Scientist: The target is an M24 family metallopeptidase from Paenibacillus, or possibly one domain of it: MRNFGIRQALQPTNQAVRKNDIVTIDLSPVMNSYWGDYARTYIIRNGQALTEYELTQHKSDSEFAIGITTEQLLHHKFMKYVSPDKTFEDVYLYINEIIKQHNYKNLDFSGNLGHTIEFHMEDRQYFEAGNQTTLGEVRLFTFEPHIQRSYGRYGFKKEDIYYFQNDEVVML

The starting design is a 67-residue minibinder: MDSDTDWSILEKIIPEASEALNALGNLPEWIVKSDDDSGSSTIRFKIESDDMEIDVEITVQRFRDDD

Folding the sequences together gives this model.
Amino acid sequence: MRNFGIRQALQPTNQAVRKNDIVTIDLSPVMNSYWGDYARTYIIRNGQALTEYELTQHKSDSEFAIGITTEQLLHHKFMKYVSPDKTFEDVYLYINEIIKQHNYKNLDFSGNLGHTIEFHMEDRQYFEAGNQTTLGEVRLFTFEPHIQRSYGRYGFKKEDIYYFQNDEVVML
Amino acid sequence: MDSDTDWSILEKIIPEASEALNALGNLPEWIVKSDDDSGSSTIRFKIESDDMEIDVEITVQRFRDDD
Repeated sequence: MRNFGIRQALQPTNQAVRKNDIVTIDLSPVMNSYWGDYARTYIIRNGQALTEYELTQHKSDSEFAIGITTEQLLHHKFMKYVSPDKTFEDVYLYINEIIKQHNYKNLDFSGNLGHTIEFHMEDRQYFEAGNQTTLGEVRLFTFEPHIQRSYGRYGFKKEDIYYFQNDEVVML
Repeated sequence: MDSDTDWSILEKIIPEASEALNALGNLPEWIVKSDDDSGSSTIRFKIESDDMEIDVEITVQRFRDDD
């Protein structure tokens, strides 16, 4: 296990995680010039993140449980839909329609759903209208819907890295 | 860029970043010692070791049970 130290090289804040907060943690690791992305949304109750079992014990129609479950559904739909011959635009259109059908909105202003992982960050391509690059042309891509129920209070994000192995999508 | 060689290191990076994420999710006490103020906000910091650094962004949205 690595021994991590903390450096505050980014914007500081006075915010604290309270007993009953909704928290999204987004990680951007870099090692030897390789980089990745990973994110999860947690429901904090009494100072602790709810486990999956505890979420099932909450009211099934609460914004929290449904938001977490909708992220899981989007990732499931994504994994079932993608193949090496799909374009980034195909995925953008398909998933954003599912978000809308579930009465959610994409909190990204342009409806972005993620990007490729390239050696240089500035070379990233995105899930967006007009991107005719096929998924099979790139090595690695994220899927990171950031969503909020229409007229809801809270945003939810879940980000994972995907790639194809033998033409089947694999989550890192 | 050689896709197989260059990107195999991510098989190490993502699990270690996920382990760091789990530690942060289970140990909010260092965050709780910050000043308590209004509203949803974002906390940004970096954790690092000899050969890995992780930019961490934590977005907090206030939970309102009865509002």

Where does it sit?

Colleague: Its second strand pairs with the target's Ile22 to Val30, while its helix lies across target residues including Pro29, Tyr34 and Tyr38. These structures, and every outcome we discuss, are computed predictions rather than measurements.

Scientist: Each candidate alters the baseline, the best binder so far. Do p.Thr5Ile, p.Leu24Glu and p.Phe45Leu bind better or worse?

Colleague: Worse; predicted binding drops. Binder Phe45, on the first strand, rests against target Gln8, while Thr5 and Leu24 only graze target Tyr34 and Ile25. Charge beside that isoleucine may be unwelcome, but the candidate has no reliable pose to show it.

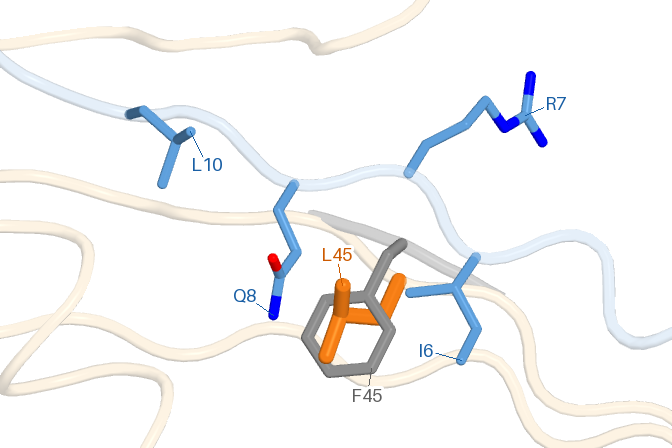
Replacement p.Phe45Leu near target Arg7 and Gln8, with the old side chain gray, the new one orange and target residues blue. Each close-up shows one of several predicted models, with close polar atoms joined by dashes; the description keeps to bonds found in a majority of the models.

Scientist: What is the expected effect of p.Ile54Leu with p.Val56His?

Colleague: Much weaker binding is expected. In the baseline, both second-strand residues touch target Leu27, and Ile54 also meets Phe4 and Pro29. Losing two strand-favoring side chains and putting polar histidine on a greasy patch could explain it, though the new pose is uncertain.

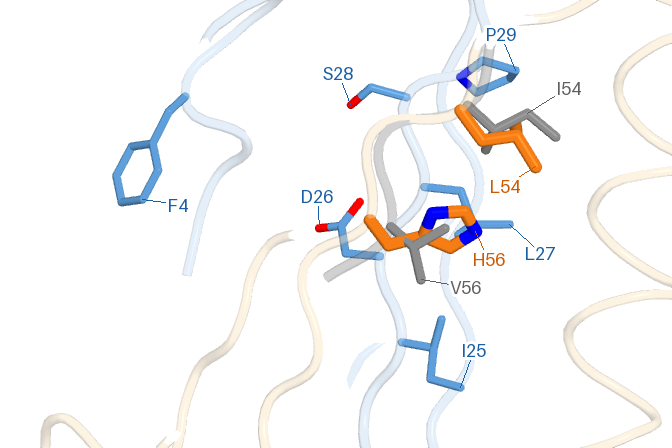
Replacements p.Ile54Leu and p.Val56His with target Phe4, Leu27 and Pro29.

Scientist: Do p.Ser18Lys and p.Glu57Asp make it stickier?

Colleague: Yes, stickier in the prediction, and both enter the baseline. On the helix, Lys18 keeps serine's contact with target Tyr38 and reaches far enough to hydrogen-bond to the backbone of target Leu172. The shorter Asp57 stays paired with target Asp26 through its backbone, without crowding the two negative charges. Either could help.

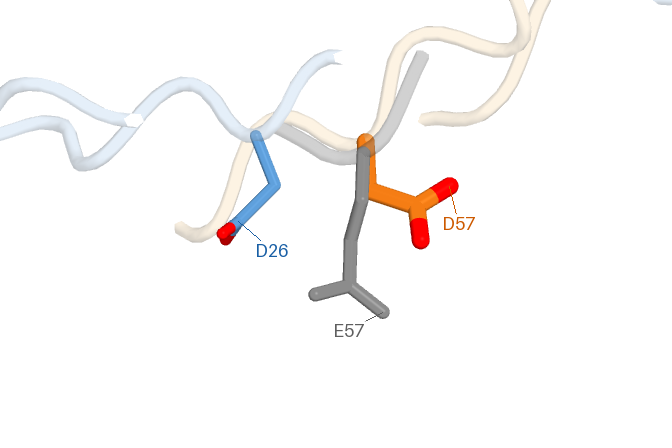
Replacement p.Glu57Asp beside target Asp26.

Scientist: Is binding better or worse with p.Leu10Tyr and p.Phe63Thr?

Colleague: Better, as modelled, so both are kept. The pose shifts, and the larger helix residue Tyr10 adds target Tyr34 and Leu172 to leucine's contact with Leu140. In the binder's tail, Thr63 retains most of phenylalanine's partners and hydrogen-bonds to the backbone of target Asn20. Their contributions can't be separated.

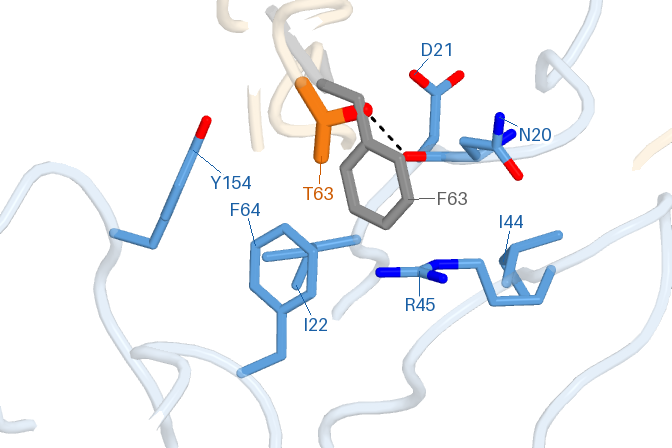
Replacement p.Phe63Thr among target Asn20, Ile22, Phe64 and Tyr154.

Scientist: What should I expect from p.Lys18Asn and p.Asp66Gln?

Colleague: Diminished binding is expected, so the baseline stands. Asn18 loses lysine's contact with target Tyr38, perhaps for lack of reach, and the binder shifts. Tail position 66 only brushes target Arg153 either way.

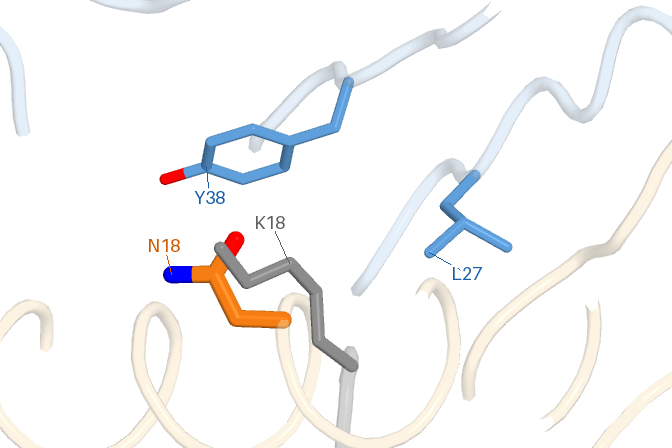
Replacement p.Lys18Asn near target Leu27 and Tyr38.

Scientist: Is it stickier with p.Glu16Leu, p.Pro28Glu and p.Val32Gly?

Colleague: No, it is predicted to be less sticky. Leu16 loses the helix glutamate's contact with target Met31. In the following loop, Glu28 newly touches target Gly47, while position 32 stays unengaged. Removing proline and adding glycine may loosen that loop, and the pose does move.

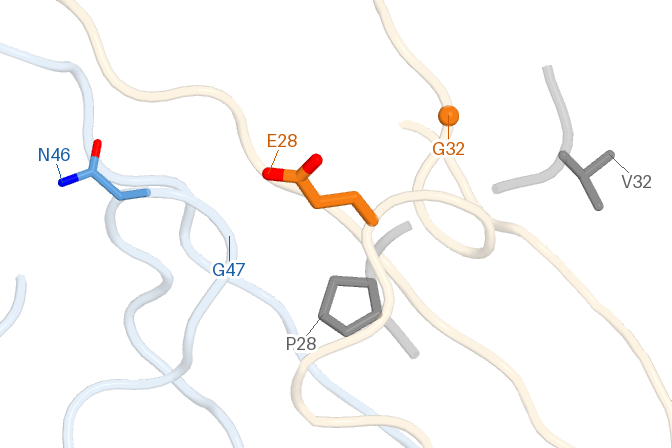
Replacements p.Val32Gly and p.Pro28Glu with target Asn46 and Gly47, the old binder laid onto the new pose.

Scientist: Would p.Ile13Val with p.Glu16Asp bind better or worse?

Colleague: Worse, by the prediction. Binder Ile13 touches target Pro29, Val30, Met31 and Trp35; in a shifted pose, the smaller valine keeps only Pro29 and Met31. Asp16 trades target Met31 for a salt bridge to Arg2. Both new residues also suit helices less well, which may contribute.

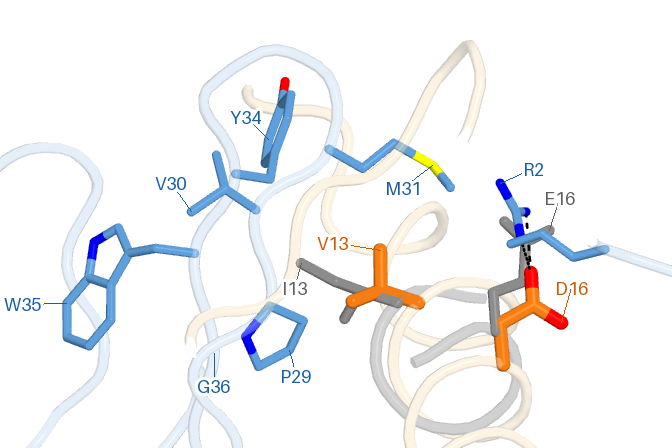
Replacements p.Ile13Val and p.Glu16Asp with target Arg2, Pro29, Met31 and Trp35.

Scientist: What effect is expected from p.Gly25Ala and p.Val32Phe?

Colleague: They are expected to enhance binding, and both carry forward. Neither old residue has a steady contact. With the pose adjusted, Ala25 puts a methyl group against target Tyr42 and may stabilize the helix end. Loop residue Phe32 lies against target Gln15 and Val17, with backbone hydrogen bonds to Gln15 and Ala16.

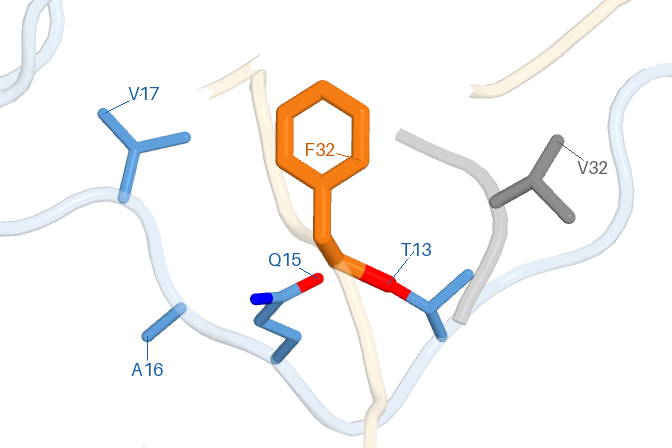
Replacement p.Val32Phe by target Gln15, Ala16 and Val17, the old binder laid onto the new pose.

Scientist: Do p.Glu16Asp and p.Arg62Lys make this baseline stickier?

Colleague: No, about equally sticky as computed, so neither is kept. Binder Glu16 now forms a salt bridge with target Arg2, and aspartate preserves it. In the tail, Lys62 gives up arginine's hydrogen bond to target Ala16 but leaves the like-charged Arg18 and pairs with Asp21, plausibly an even trade.

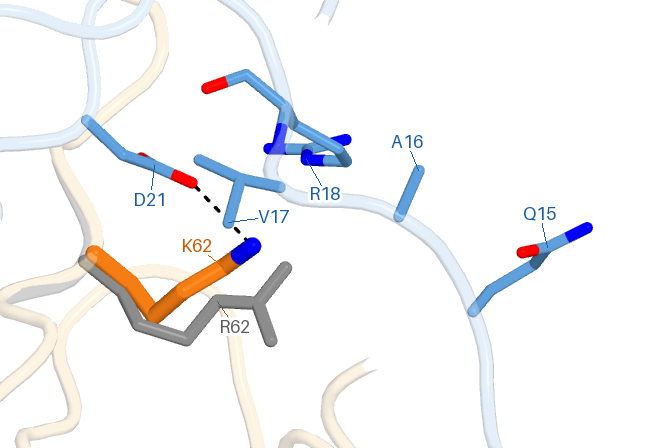
Replacement p.Arg62Lys near target Ala16, Arg18 and Asp21.

Scientist: Better or worse with p.Leu21Ala and p.Asp65Ile?

Colleague: Neither; predicted binding is about the same. Helix residue Leu21 touches a patch including target Ile25, Leu27, Tyr38 and Tyr42, and alanine keeps only Tyr38. Tail position 65 stays unengaged. The contacts don't explain why so much lost packing is tolerated.

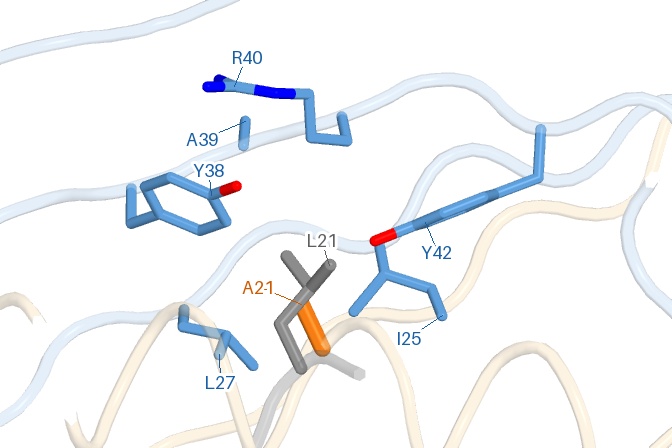
Replacement p.Leu21Ala facing target Ile25, Leu27, Tyr38 and Tyr42.

Scientist: What do you expect of p.Lys33Asn with p.Ile54Gln?

Colleague: Essentially no effect on predicted binding. Loop residue Lys33 rests on target Thr13 and Asn14, whereas asparagine only skims that region. Gln54 keeps target Pro29 but loses Phe4 and Leu27. Position 54 apparently tolerates a polar residue, which turns suspicion toward His56 in the earlier pair.

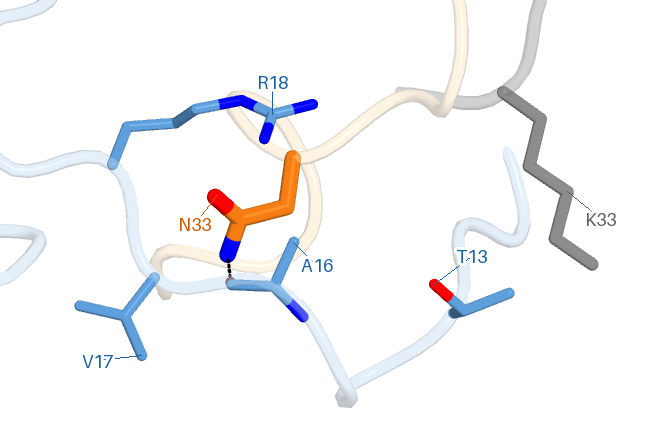
Replacement p.Lys33Asn near target Thr13 and Arg18, the old binder laid onto the new pose.

Scientist: Is it stickier with p.Trp7Asn and p.Ile47Val?

Colleague: No, less sticky in the model. Early in the helix, Trp7 spreads over target Ile117, Glu118, Arg139 and Leu140; asparagine offers just a hydrogen bond to Arg139. On the first strand, Val47 loses isoleucine's contact with target Phe4. I suspect the missing ring, but it isn't isolated.

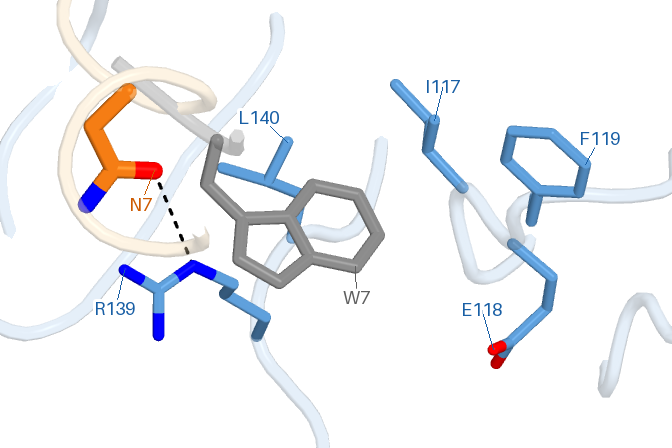
Replacement p.Trp7Asn with target Ile117, Glu118, Arg139 and Leu140.

Scientist: Do p.Phe32Ala, p.Ser34Ala and p.Phe45Met bind better or worse?

Colleague: About the same, as predicted. The alanines give up the loop's contacts with target Gln15 to Val17, and Met45 loses phenylalanine's faint touch on target Gln8 and Leu10. So the Phe32 ring looks dispensable here, despite arriving in an improved candidate.

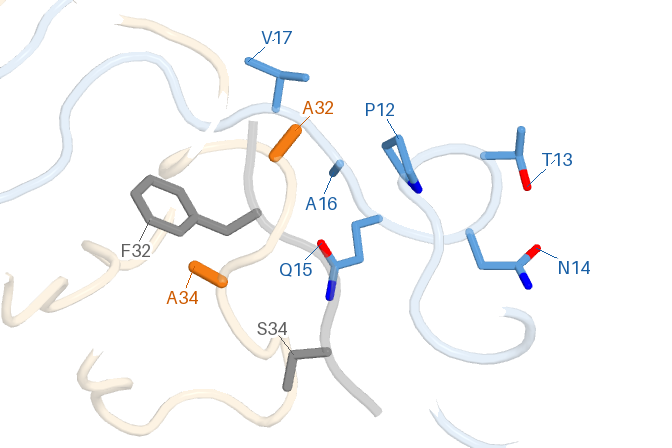
Replacements p.Phe32Ala and p.Ser34Ala near target Gln15, Ala16 and Val17.

Scientist: What is the expected effect of p.Thr5Leu and p.Lys18Tyr?

Colleague: No real change in binding is expected. Just before the helix, Leu5 trades threonine's contact with target Tyr34 for Arg139 and Leu140. Tyr18 loses lysine's hydrogen bond to target Leu172 and only grazes Tyr38. A gain may offset a loss, or neither may matter much.

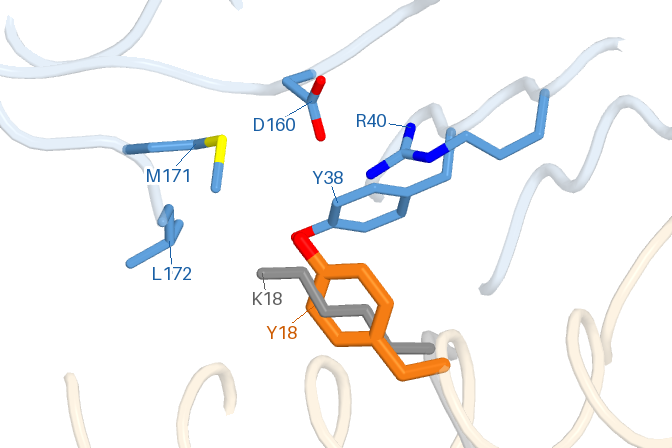
Replacement p.Lys18Tyr near target Tyr38, Arg40 and Leu172.

Scientist: Do p.Glu29Met, p.Asp50Ser and p.Ile58Met make it stickier?

Colleague: Yes, predicted to be stickier, and all three join the baseline. Two previously unengaged loop positions now participate: Met29 lies against target Val17 and Ile44 and makes a backbone hydrogen bond with Gly47, while Ser50 hydrogen-bonds to target Arg2. Strand residue Met58 adds target Val23 to isoleucine's contact with Ile25. Flexible, nonpolar methionine plausibly suits both greasy patches, though the credit is shared.

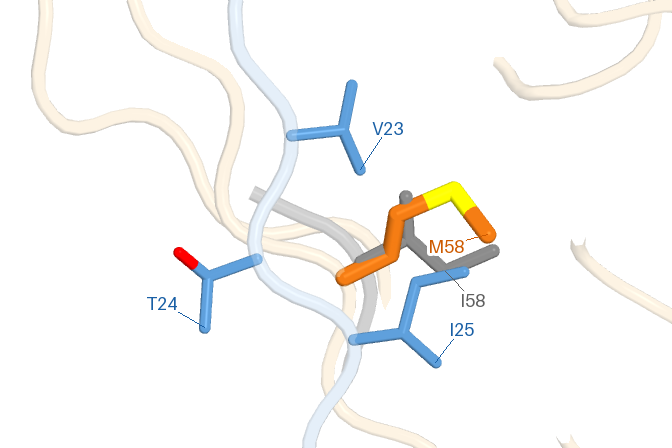
Replacement p.Ile58Met beside target Val23 and Ile25.

Scientist: Is binding better or worse with p.Ile31Glu and p.Arg62Ala?

Colleague: Far worse; predicted binding drops sharply. Ala62 loses arginine's salt bridge to target Asp21 and its contact with Arg18. Loop position 31 only skims the target as either residue. The pose shifts, and binder Ile9 and Lys12 leave target Met31. Since lysine was tolerated at 62, positive charge may matter there, but Glu31 could also be responsible.

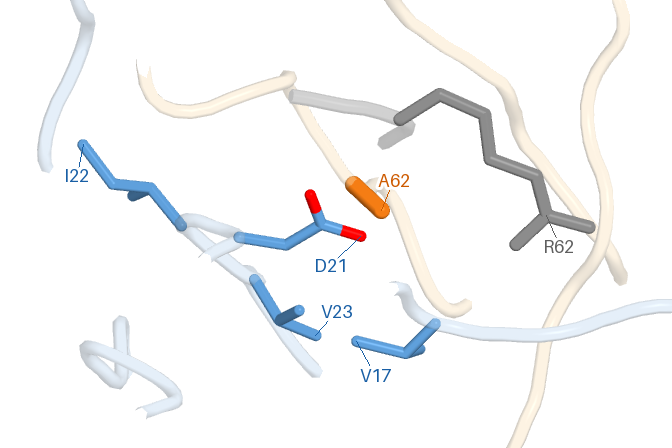
Replacement p.Arg62Ala near target Asp21, Ile22 and Val23, the old binder laid onto the new pose.

Scientist: What should p.Thr59Gln and p.Arg64Lys do?

Colleague: They are expected to leave binding about unchanged. Gln59 keeps the strand's hydrogen bond to target Thr24, which uses only backbone atoms. In the tail, Lys64 loses arginine's backbone bond to target Tyr154 but also eases away from the like-charged Arg153, perhaps compensating.

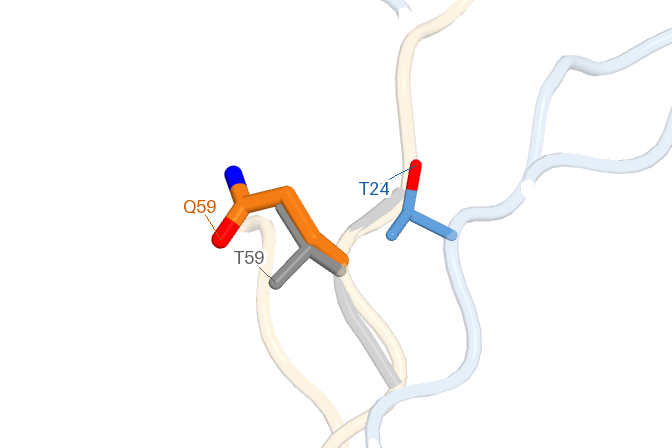
Replacement p.Thr59Gln opposite target Thr24.

Scientist: Is it stickier with p.Asp2Leu, p.Lys33Val and p.Asp51Leu?

Colleague: No, less sticky as computed. Leu2 newly reaches target Arg139 and Leu140, while binder Trp7 loses target Ile117 and Glu118. Position 33 remains marginal. In the turn between the strands, Leu51 cannot maintain aspartate's salt bridge to target Arg2. Either loss could outweigh the new packing.

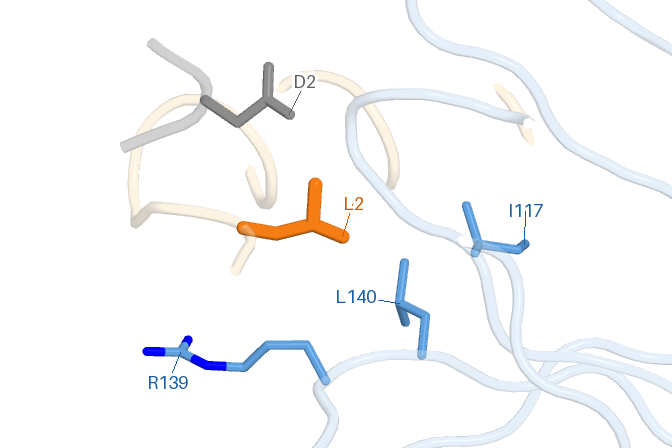
Replacement p.Asp2Leu by target Ile117, Arg139 and Leu140, the old binder laid onto the new pose.

Scientist: Better or worse with p.Asp6Glu, p.Phe32Lys and p.Thr59Glu?

Colleague: Worse, according to the prediction. Glu6 still touches target Tyr34 but loses aspartate's backbone hydrogen bond to it. Lys32 loses the loop's backbone pairing with target Val17, while Glu59 stays paired with target Thr24. Binder Trp7 again slips off target Ile117 and Glu118. No single cause stands out.

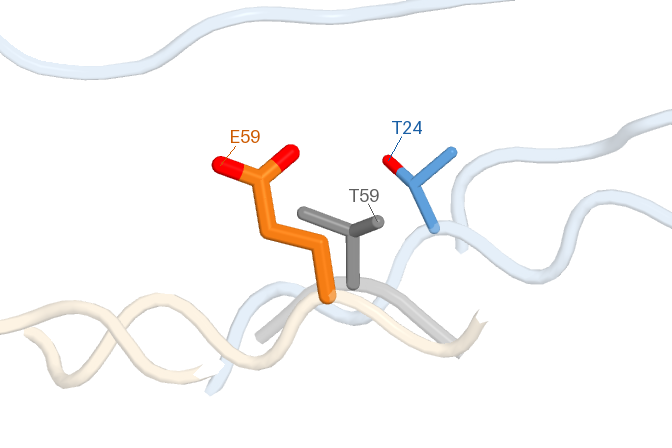
Replacement p.Thr59Glu opposite target Thr24.

Scientist: Which design is best overall?

Colleague: The baseline carrying p.Leu10Tyr, p.Ser18Lys, p.Gly25Ala, p.Glu29Met, p.Val32Phe, p.Asp50Ser, p.Glu57Asp, p.Ile58Met and p.Phe63Thr. It is predicted to bind far better than the start, with a confidently modelled interface. Its sequence is: MDSDTDWSIYEKIIPEAKEALNALANLPMWIFKSDDDSGSSTIRFKIESSDMEIDVDMTVQRTRDDD

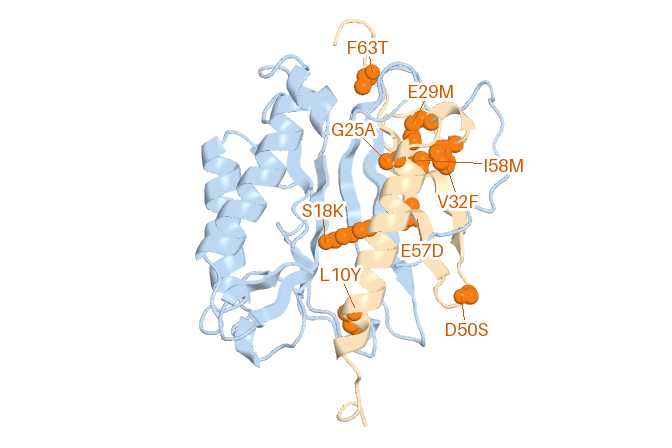
The whole final complex, with the target pale blue, the binder pale orange and side chains that differ from the start as orange spheres.

Scientist: So what does this target want from a binder?

Colleague: The predictions favor a strand whose backbone, at binder positions 53 to 61, pairs with target Ile22 to Val30, with nonpolar side chains at 56 and 58. On the helix they favor aromatics at 7 and 10 around target Ile117 and Leu140, isoleucine at 13 over Pro29, a long side chain such as lysine at 18, and alanine at 25. Methionine at 29 suits target Val17 and Ile44. Around the edges, they favor Ser50 and Asp51 at target Arg2, a short acid at 57, a positive residue at 62 near target Asp21, and threonine at 63.

Binder positions 21 and 54 look more forgiving than their contacts suggest, and 32 accepts alanine. The predictions argue against shrinking Trp7 or Ile13, putting histidine at 56, or removing the charges at 51 and 62. Every replacement came with others, so these preferences remain inferences.